Client: The target is a DUF6966 domain-containing protein: MKTKIQKLLFSIQLLLLENEQQEWAKRFELFSKQLDVDYKKTLLEIKGIFAGAGSFNDLVLHKKGEMLKSENNELNMLQDKLYDVLKEEILKIKIQ

The starting minibinder is: NSNLTIRGTARDQYELYEGRFRKRARREYGIENYELSKDDLLVFFKQLIKLLKEAGFDTSELEREVREAAAKPVEHLQDLARRVLNN

Backbone model:
């Protein structure tokens, strides 16, 4: 499960880097490394970025005054996969 | 057509952000008929203004209208959004 999450974080990091979101991409790189250090705490921290107005959940990619429809569709798909995997894994750990 | 581009851009942007806000509400609270909050509309307008500036449009009047509406109840930002999207 950890490796699956890290692969997903890497896919998101690449998409963010390609679309001028260097600050978010840096956060995702750090999350991936922190999963090796404190797994449960890091899962909670990653899930927390989806909360509140202006969060990662609200991120829309655009470049030079144009919305990036294909890239935003990919981001949405990756966000959904990440959120679902995090929710499932956190629940599994909580039930232990 | 520049007018179509501005209105079309605002409608596309609003549609994406509304979808994001509703998804967040569903995830956090399980709400299906979520009404956009004042904070949500401010996120939308901030990003729309940024996008329009990057595209070379004069946003000074919109910036003033957003600032004035932000100091009032949320209905004023809702009315502004409706005007921008339908005009």
């Amino acid at each position: 499960m950890k490796t699956k999450i890290q692969k997903l974080l890497f896919s998101i990091q690449l998409l963010l880097l390609e679309n001028e979101q260097q600050e978010w991409a840096k956060r995702f790189e750090l999350f991936s490394k922190q999963l090796d250090v404190d797994y449960k705490k890091t899962l909670l921290e990653i899930k927390g970025i989806f909360a509140g107005a202006g969060s990662f959940n609200d991120l829309v990619l655009h470049k030079k005054g144009e919305m990036l429809k294909s890239e935003n569709n990919e981001l949405n798909m990756l966000q959904d996969k990440l959120y679902d995997v995090l929710k499932e894994e956190i629940l599994k750990i909580k039930i232990q | 057509n520049s007018n179509l581009t501005i209105r079309g851009t605002a409608r596309d942007q609003y549609e994406l952000y509304e979808g994001r806000f509703r998804k967040r509400a569903r995830r956090e609270y399980g709400i299906e008929n979520y009404e956009l909050s004042k904070d949500d509309l401010l996120v939308f307008f901030k990003q729309l203004i940024k996008l329009l500036k990057e595209a070379g449009f004069d946003t000074s009047e919109l910036e003033r209208e957003v600032r004035e509406a932000a100091a009032k109840p949320v209905e004023h930002l809702q009315d502004l959004a409706r005007r921008v999207l339908n005009n």

Consultant: All the structures and outcomes we discuss are computed predictions, plausible but untested by experiment.

Client: The binder's Phe21, in helix 1, rests against target Asp58. How does valine in place of Phe21 change affinity?

Consultant: Probably raises it, so this mutant becomes the incumbent, the design to beat. Valine only grazes target Asn57 and Asp58, but the binder's Tyr17 now reaches that aspartate, and its Leu16 and Arg20 reach target Asn72. Removing the bulky ring may let the helix settle closer.

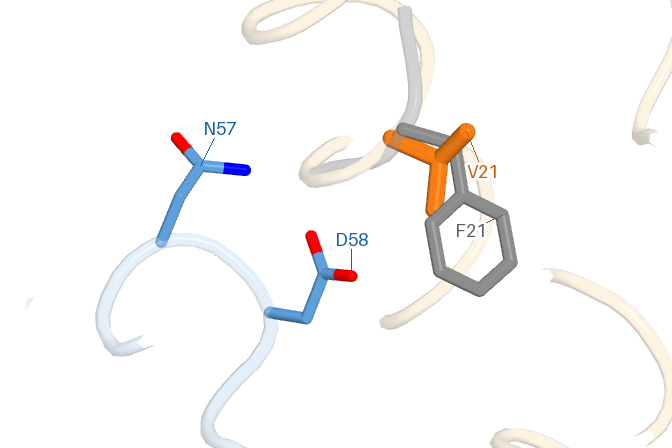
Valine in place of Phe21 beside target Asn57 and Asp58, with the old side chain gray, the new one orange and target residues blue. Dashes in these pictures mark polar contacts in a single prediction; the description keeps to bonds found in a majority of the models.

Client: Binder Gln13 touches target Val60. With tyrosine in its place, does the mutant bind more tightly than the incumbent?

Consultant: No, about as tightly, by prediction, so glutamine stays. The ring touches target Val60 and Met67, but binder Asp12 loses that methionine, perhaps offsetting any gain.

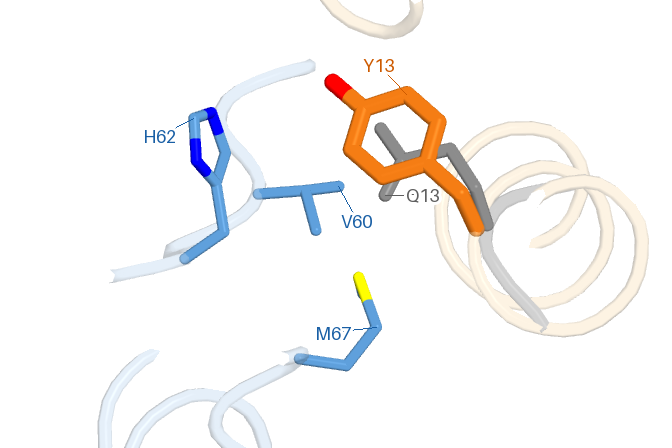
Tyrosine in place of Gln13, with target Val60, His62 and Met67.

Client: Binder Arg24 lies against target Ala51, Gly52 and Asn57, hydrogen-bonds to that glycine's backbone and forms a salt bridge with target Asp58. Does valine in its place reduce affinity?

Consultant: Yes, predicted affinity falls sharply, and the binder cannot be placed reliably on the target. A short, nonpolar side chain presumably replaces neither the salt bridge nor the hydrogen bond.

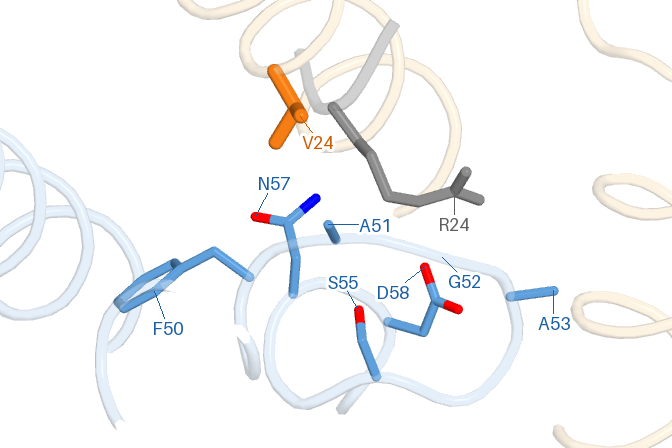
Valine in place of Arg24, with target Ala51, Gly52, Asn57 and Asp58.

Client: Take lysine in place of that same Arg24, plus valine in place of binder Asn1, a loop residue with no lasting target contact. Does the binder become less sticky?

Consultant: Yes, far less sticky in the model. Val1 stays uninvolved. Lysine keeps the salt bridge and backbone hydrogen bond but no longer nestles against target Gly52, and binder Lys23 loses its bond to target Asn76. Arginine's broad, flat tip may matter, though this pair does not isolate it.

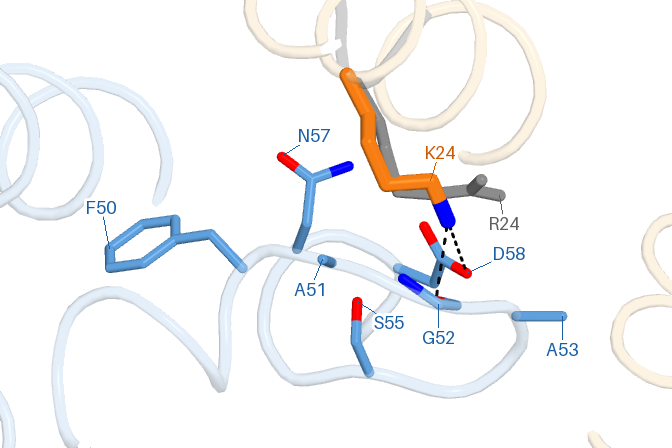
Lysine in place of Arg24, with target Ala51, Gly52, Asn57 and Asp58.

Client: In helix 2, binder Val43 sits against target Ala53 and Gly54. How does leucine in its place change affinity?

Consultant: Probably lowers it. Leucine only skims target Gly54 and Asp58, and the binder's Tyr17 and Lys23 lose contacts. This loop of small target residues seems to suit valine's compact shape better.

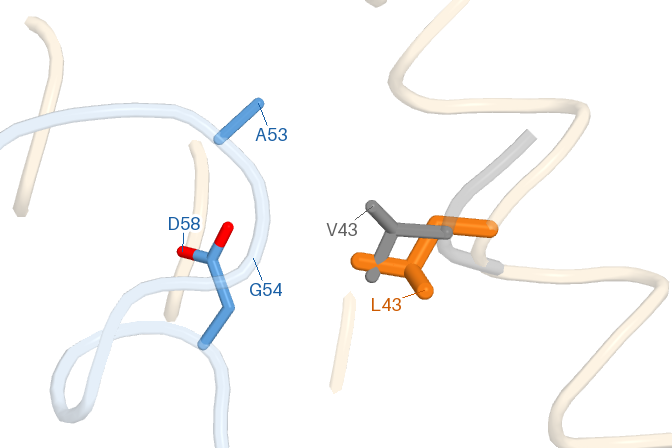
Leucine in place of Val43, with target Ala53, Gly54 and Asp58.

Client: With lysine in place of Asn1, which has no regular partner on the target, does the binder hold on more tightly?

Consultant: No, it is expected to hold about as tightly, and the incumbent stays. Binder Gln47 gains a bond to the backbone of target Val60, but the lysine finds no partner, probably because it lies outside the interface.

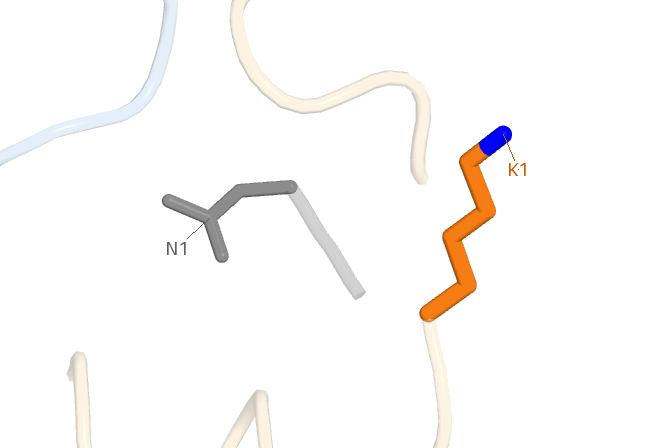
Lysine in place of Asn1, with the old binder overlaid on the new pose and no target residue near enough to draw.

Client: Binder Asp12 touches target Met67, while binder Arg24 grips the target's Gly52 and Asp58. Does glutamate in place of Asp12, with lysine in place of Arg24, reduce affinity?

Consultant: Yes, it reduces computed affinity. Glutamate still touches the methionine, and lysine keeps the salt bridge but loses the close fit against target Ala51 and Gly52. Both mutants carrying Lys24 fall behind, suggesting that charge alone is insufficient there.

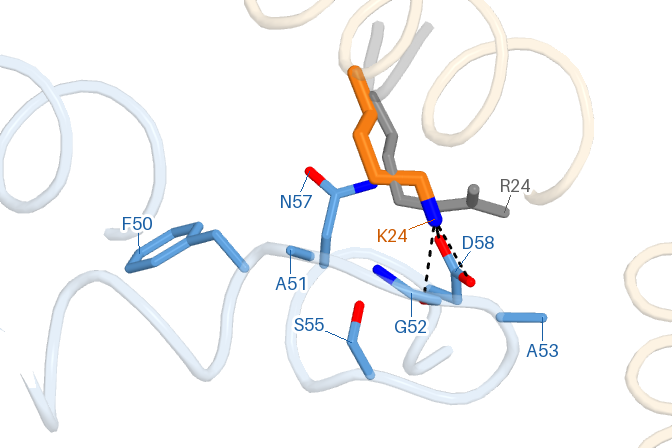
Lysine in place of Arg24, shown near target Ala51, Gly52, Asn57 and Asp58.

Client: Binder Gln47 hydrogen-bonds to the backbone of target Asp58, and binder Leu51 meets target His62, Gly65 and Glu66. With glutamate in place of Gln47 and isoleucine in place of Leu51, does the binder become less sticky?

Consultant: No, it is predicted to become stickier, and both substitutions join Val21 in the incumbent. Glutamate lies against target His62 and hydrogen-bonds to it, while isoleucine retains target His62 and Gly65. A carboxylate is a good partner for a histidine ring, but either substitution could account for the gain.

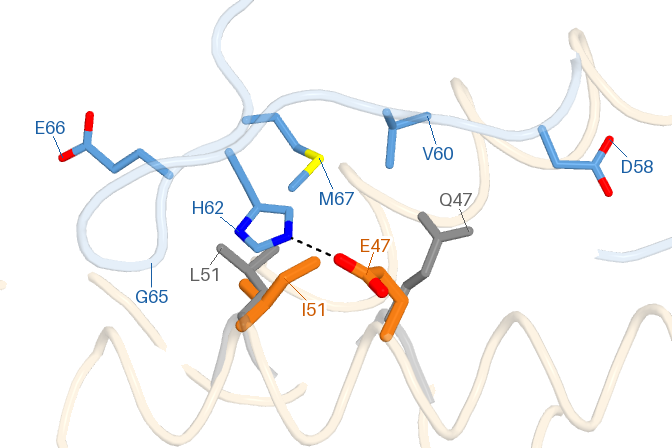
Glutamate in place of Gln47 and isoleucine in place of Leu51, with target Asp58, His62, Gly65 and Glu66.

Client: Binder Arg20 hydrogen-bonds to target Gln79 and the backbones of target Leu59 and Asn72, while its own backbone bonds to target Asn57. How does glutamate in its place change affinity?

Consultant: Probably lowers it greatly, and no dependable bound arrangement emerges. Glutamate is shorter, cannot donate arginine's side-chain hydrogen bonds and brings negative charge near target Asp58, any of which could hurt.

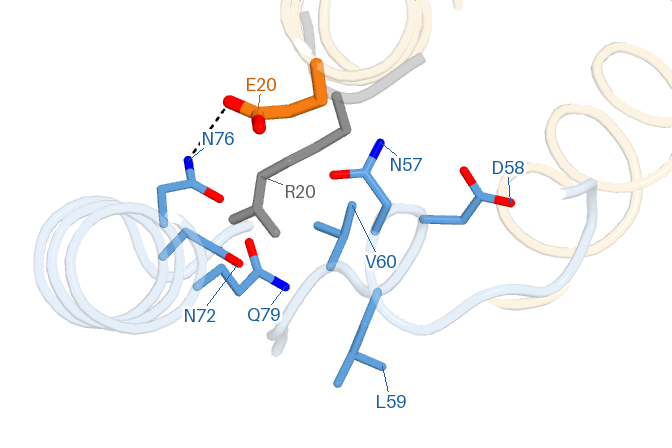
Glutamate in place of Arg20, with target Asn57, Leu59, Asn72 and Gln79.

Client: Binder Glu54 hydrogen-bonds to target His62 and the backbones of target Lys64 and Gly65, though it lies near the like-charged target Glu20. With isoleucine in its place, does the mutant bind more tightly?

Consultant: No, much less tightly, according to the model. Isoleucine touches target Lys64 and Gly65, but the hydrogen bonds vanish, and binder Glu28 lets go of target Ala51 and Gly52. The histidine's loop apparently needs a polar partner.

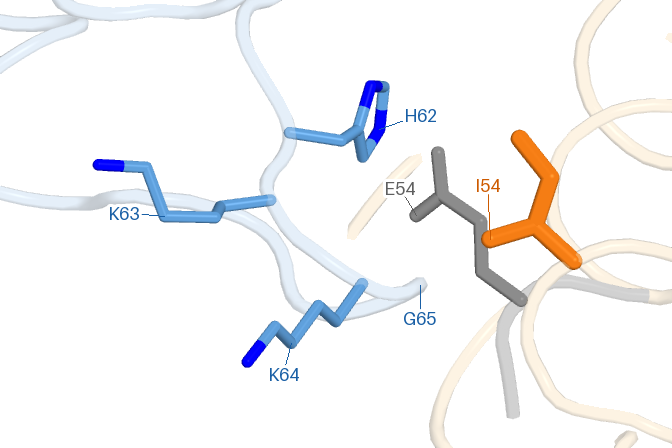
Isoleucine in place of Glu54, with target His62, Lys64 and Gly65.

Client: Binder Val21 has only glancing contact with target Asn57 and Asp58. Does leucine in its place reduce affinity?

Consultant: Yes, a large drop is predicted, with no trustworthy placement of the binder. Since valine also beats phenylalanine, there is probably little room here.

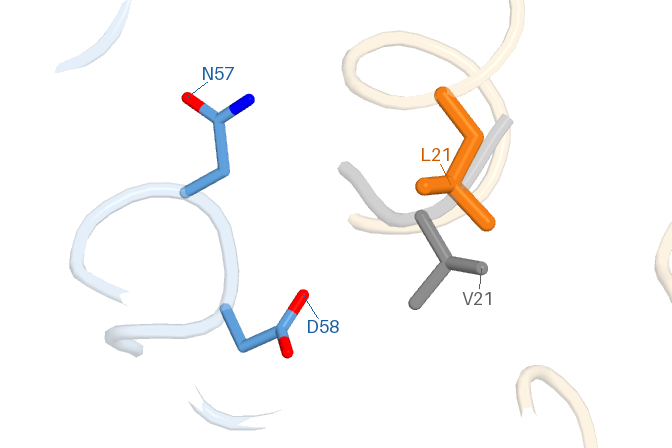
Leucine in place of Val21, with target Asn57 and Asp58.

Client: Binder Tyr17 leans on target Asp58, while binder Glu28 touches target Ala51 and bonds to the backbone of target Gly52. With phenylalanine in place of Tyr17 and proline in place of Glu28, does the binder become less sticky?

Consultant: Yes, far less sticky by prediction, and its bound position is uncertain. Proline may distort helix 1 as well as remove a hydrogen bond, but the missing tyrosine hydroxyl could also contribute.

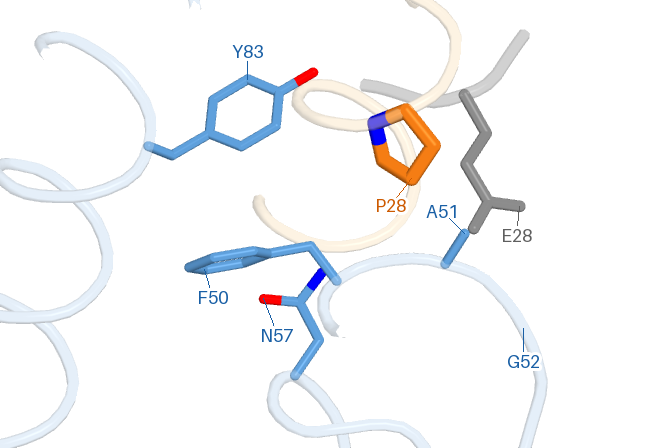
Proline in place of Glu28, with target Ala51, Gly52 and Tyr83.

Client: Binder Ala55 just brushes target Lys64 and Gly65. How does asparagine in its place change affinity?

Consultant: Probably lowers it a great deal. Asparagine makes the same faint contacts, while the binder's Lys50 and Glu54 lose their hold on target His62. The extra bulk may nudge that loop out of position.

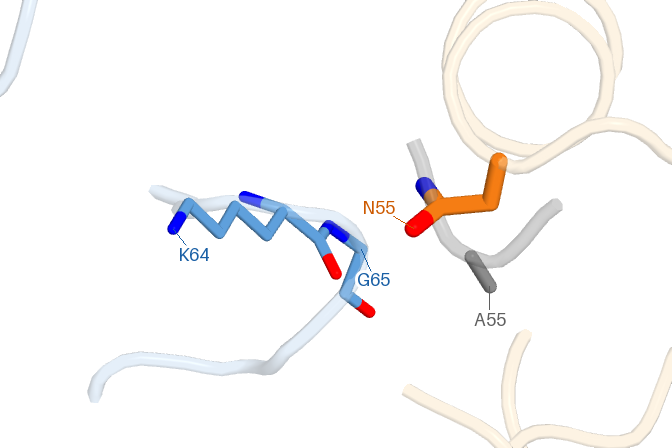
Asparagine in place of Ala55, with target Lys64 and Gly65.

Client: With asparagine in place of binder Arg24, which links target Gly52 and Asp58, does the mutant bind more tightly than the incumbent?

Consultant: No, modelled binding is far weaker, with no clear docking position. Asparagine is polar but short and neutral, which supports the idea that this site needs arginine's reach, shape and charge together.

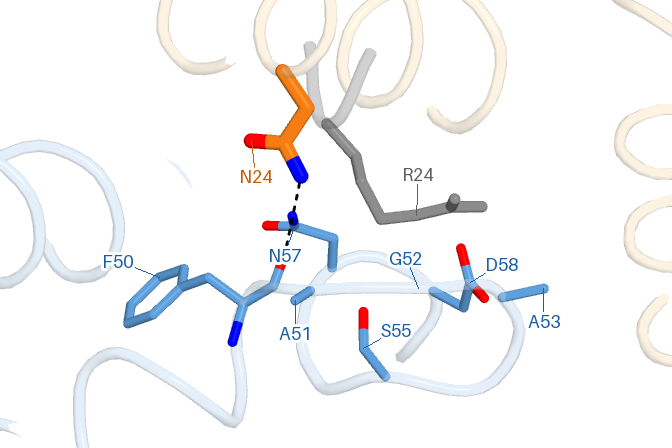
Asparagine in place of Arg24, with target Ala51, Gly52, Asn57 and Asp58.

Client: Does glutamine in place of binder Glu54, the hydrogen-bond partner of target His62, Lys64 and Gly65, reduce affinity?

Consultant: Yes, it reduces predicted affinity, though less than isoleucine does. Glutamine keeps the histidine bond but loses those to the backbone, and binder Glu28 again loses its contacts. A carboxylate probably accepts this loop's hydrogen bonds better than an amide.

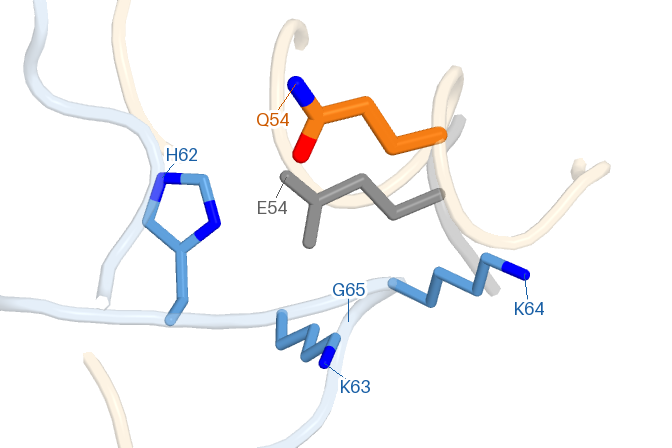
Glutamine in place of Glu54, with target His62, Lys64 and Gly65.

Client: With asparagine in place of Val43, which fits against target Ala53 and Gly54, does the binder become less sticky?

Consultant: Yes, it is computed to be much less sticky. Asparagine keeps only the glycine contact, and the binder's Glu28 and Lys50 lose interactions too. A polar amide is probably a poor match for the alanine's methyl group.

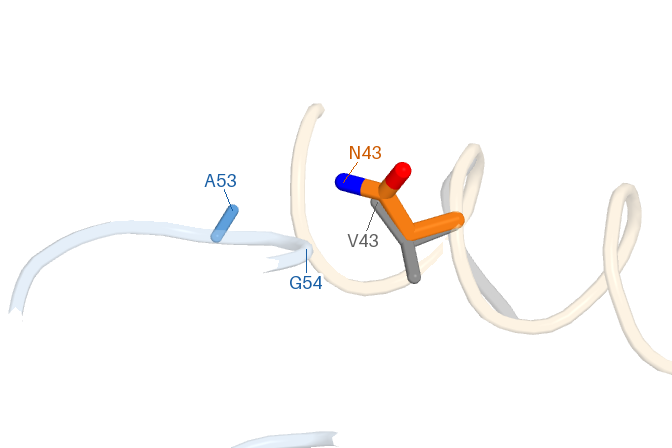
Asparagine in place of Val43, with target Ala53 and Gly54.

Client: How does histidine in place of binder Val21, which scarcely meets target Asn57 and Asp58, change affinity?

Consultant: Probably lowers it steeply. Both the histidine and binder Tyr17 gain hydrogen bonds to target Asp58, but binder Arg20 loses its bond to target Asn72, and binder Lys23 its bond to target Asn76. As with the other larger residues here, bulk seems to cost more than new contacts repay.

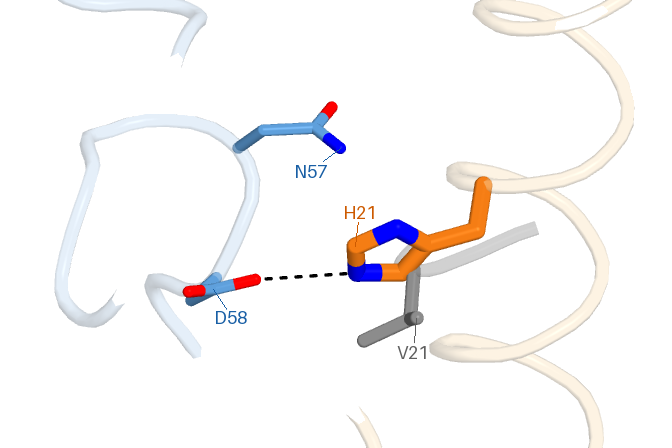
Histidine in place of Val21, with target Asn57 and Asp58.

Client: In the incumbent, Gln13 now touches target Met67. With phenylalanine in its place, does the mutant bind more tightly?

Consultant: Yes, more tightly by prediction, and it becomes the incumbent. The ring covers target Val60 and Met67, a nonpolar patch that likely suits it. Tyrosine reaches the same residues without a gain. Its hydroxyl or the different incumbent could be responsible, but the contacts do not settle that.

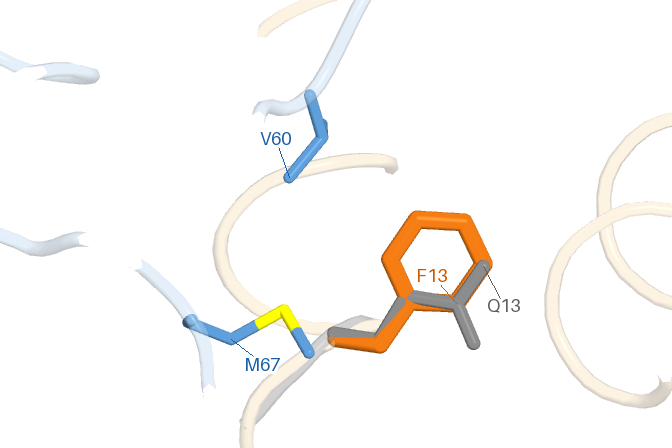
Phenylalanine in place of Gln13, with target Val60 and Met67.

Client: Does tryptophan in place of binder Ala55, which lightly touches target Lys64 and Gly65, reduce affinity?

Consultant: Yes, expected affinity drops heavily. Tryptophan presses on target Gly65 and bonds to its backbone, but binder Glu28 loses target Ala51 and Gly52, and binder Glu54 comes near target Glu20 again. Like asparagine, it may be too large to leave the rest of the interface undisturbed.

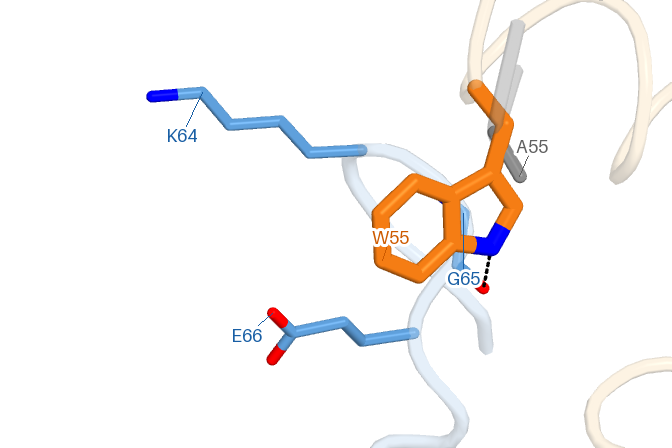
Tryptophan in place of Ala55, with target Lys64, Gly65 and Glu66.

Client: Which design ranks highest overall?

Consultant: The one with phenylalanine in place of Gln13, valine in place of Phe21, glutamate in place of Gln47 and isoleucine in place of Leu51. It is predicted to bind far better than the start, with a confidently modelled interface.

Its sequence is: NSNLTIRGTARDFYELYEGRVRKRARREYGIENYELSKDDLLVFFKELIKILKEAGFDTSELEREVREAAAKPVEHLQDLARRVLNN

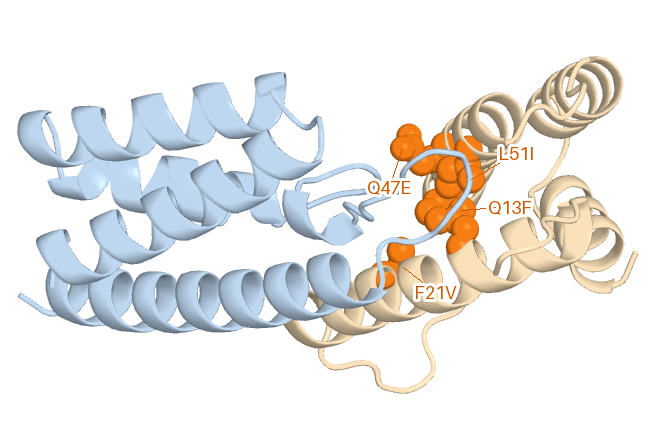
The whole final complex, with the target pale blue, the binder pale orange and side chains that differ from the start as orange spheres.

Client: So what does this target want from a binder?

Consultant: On binder helix 1, the predictions favor arginines at 20 and 24, bonding to the target around Asn57 and Asp58, and phenylalanine at 13, joining Leu16 over target Val60 and Met67. The binder's Lys23 and Arg27 form salt bridges with target Asp80, though no mutant tests them.

On helix 2, they favor a compact, nonpolar valine at 43 and a glutamate at 54 to accept hydrogen bonds from the target's His62 loop. Binder Glu47 and Ile51 face that same loop and are supported as a pair.

They also favor keeping binder positions 21 and 55 small, as valine and alanine, even when a larger residue offers a new hydrogen bond. They argue against replacing Arg20 or Arg24, neutralizing Glu54, putting a longer or polar side chain at 43 and, less certainly, placing proline in helix 1.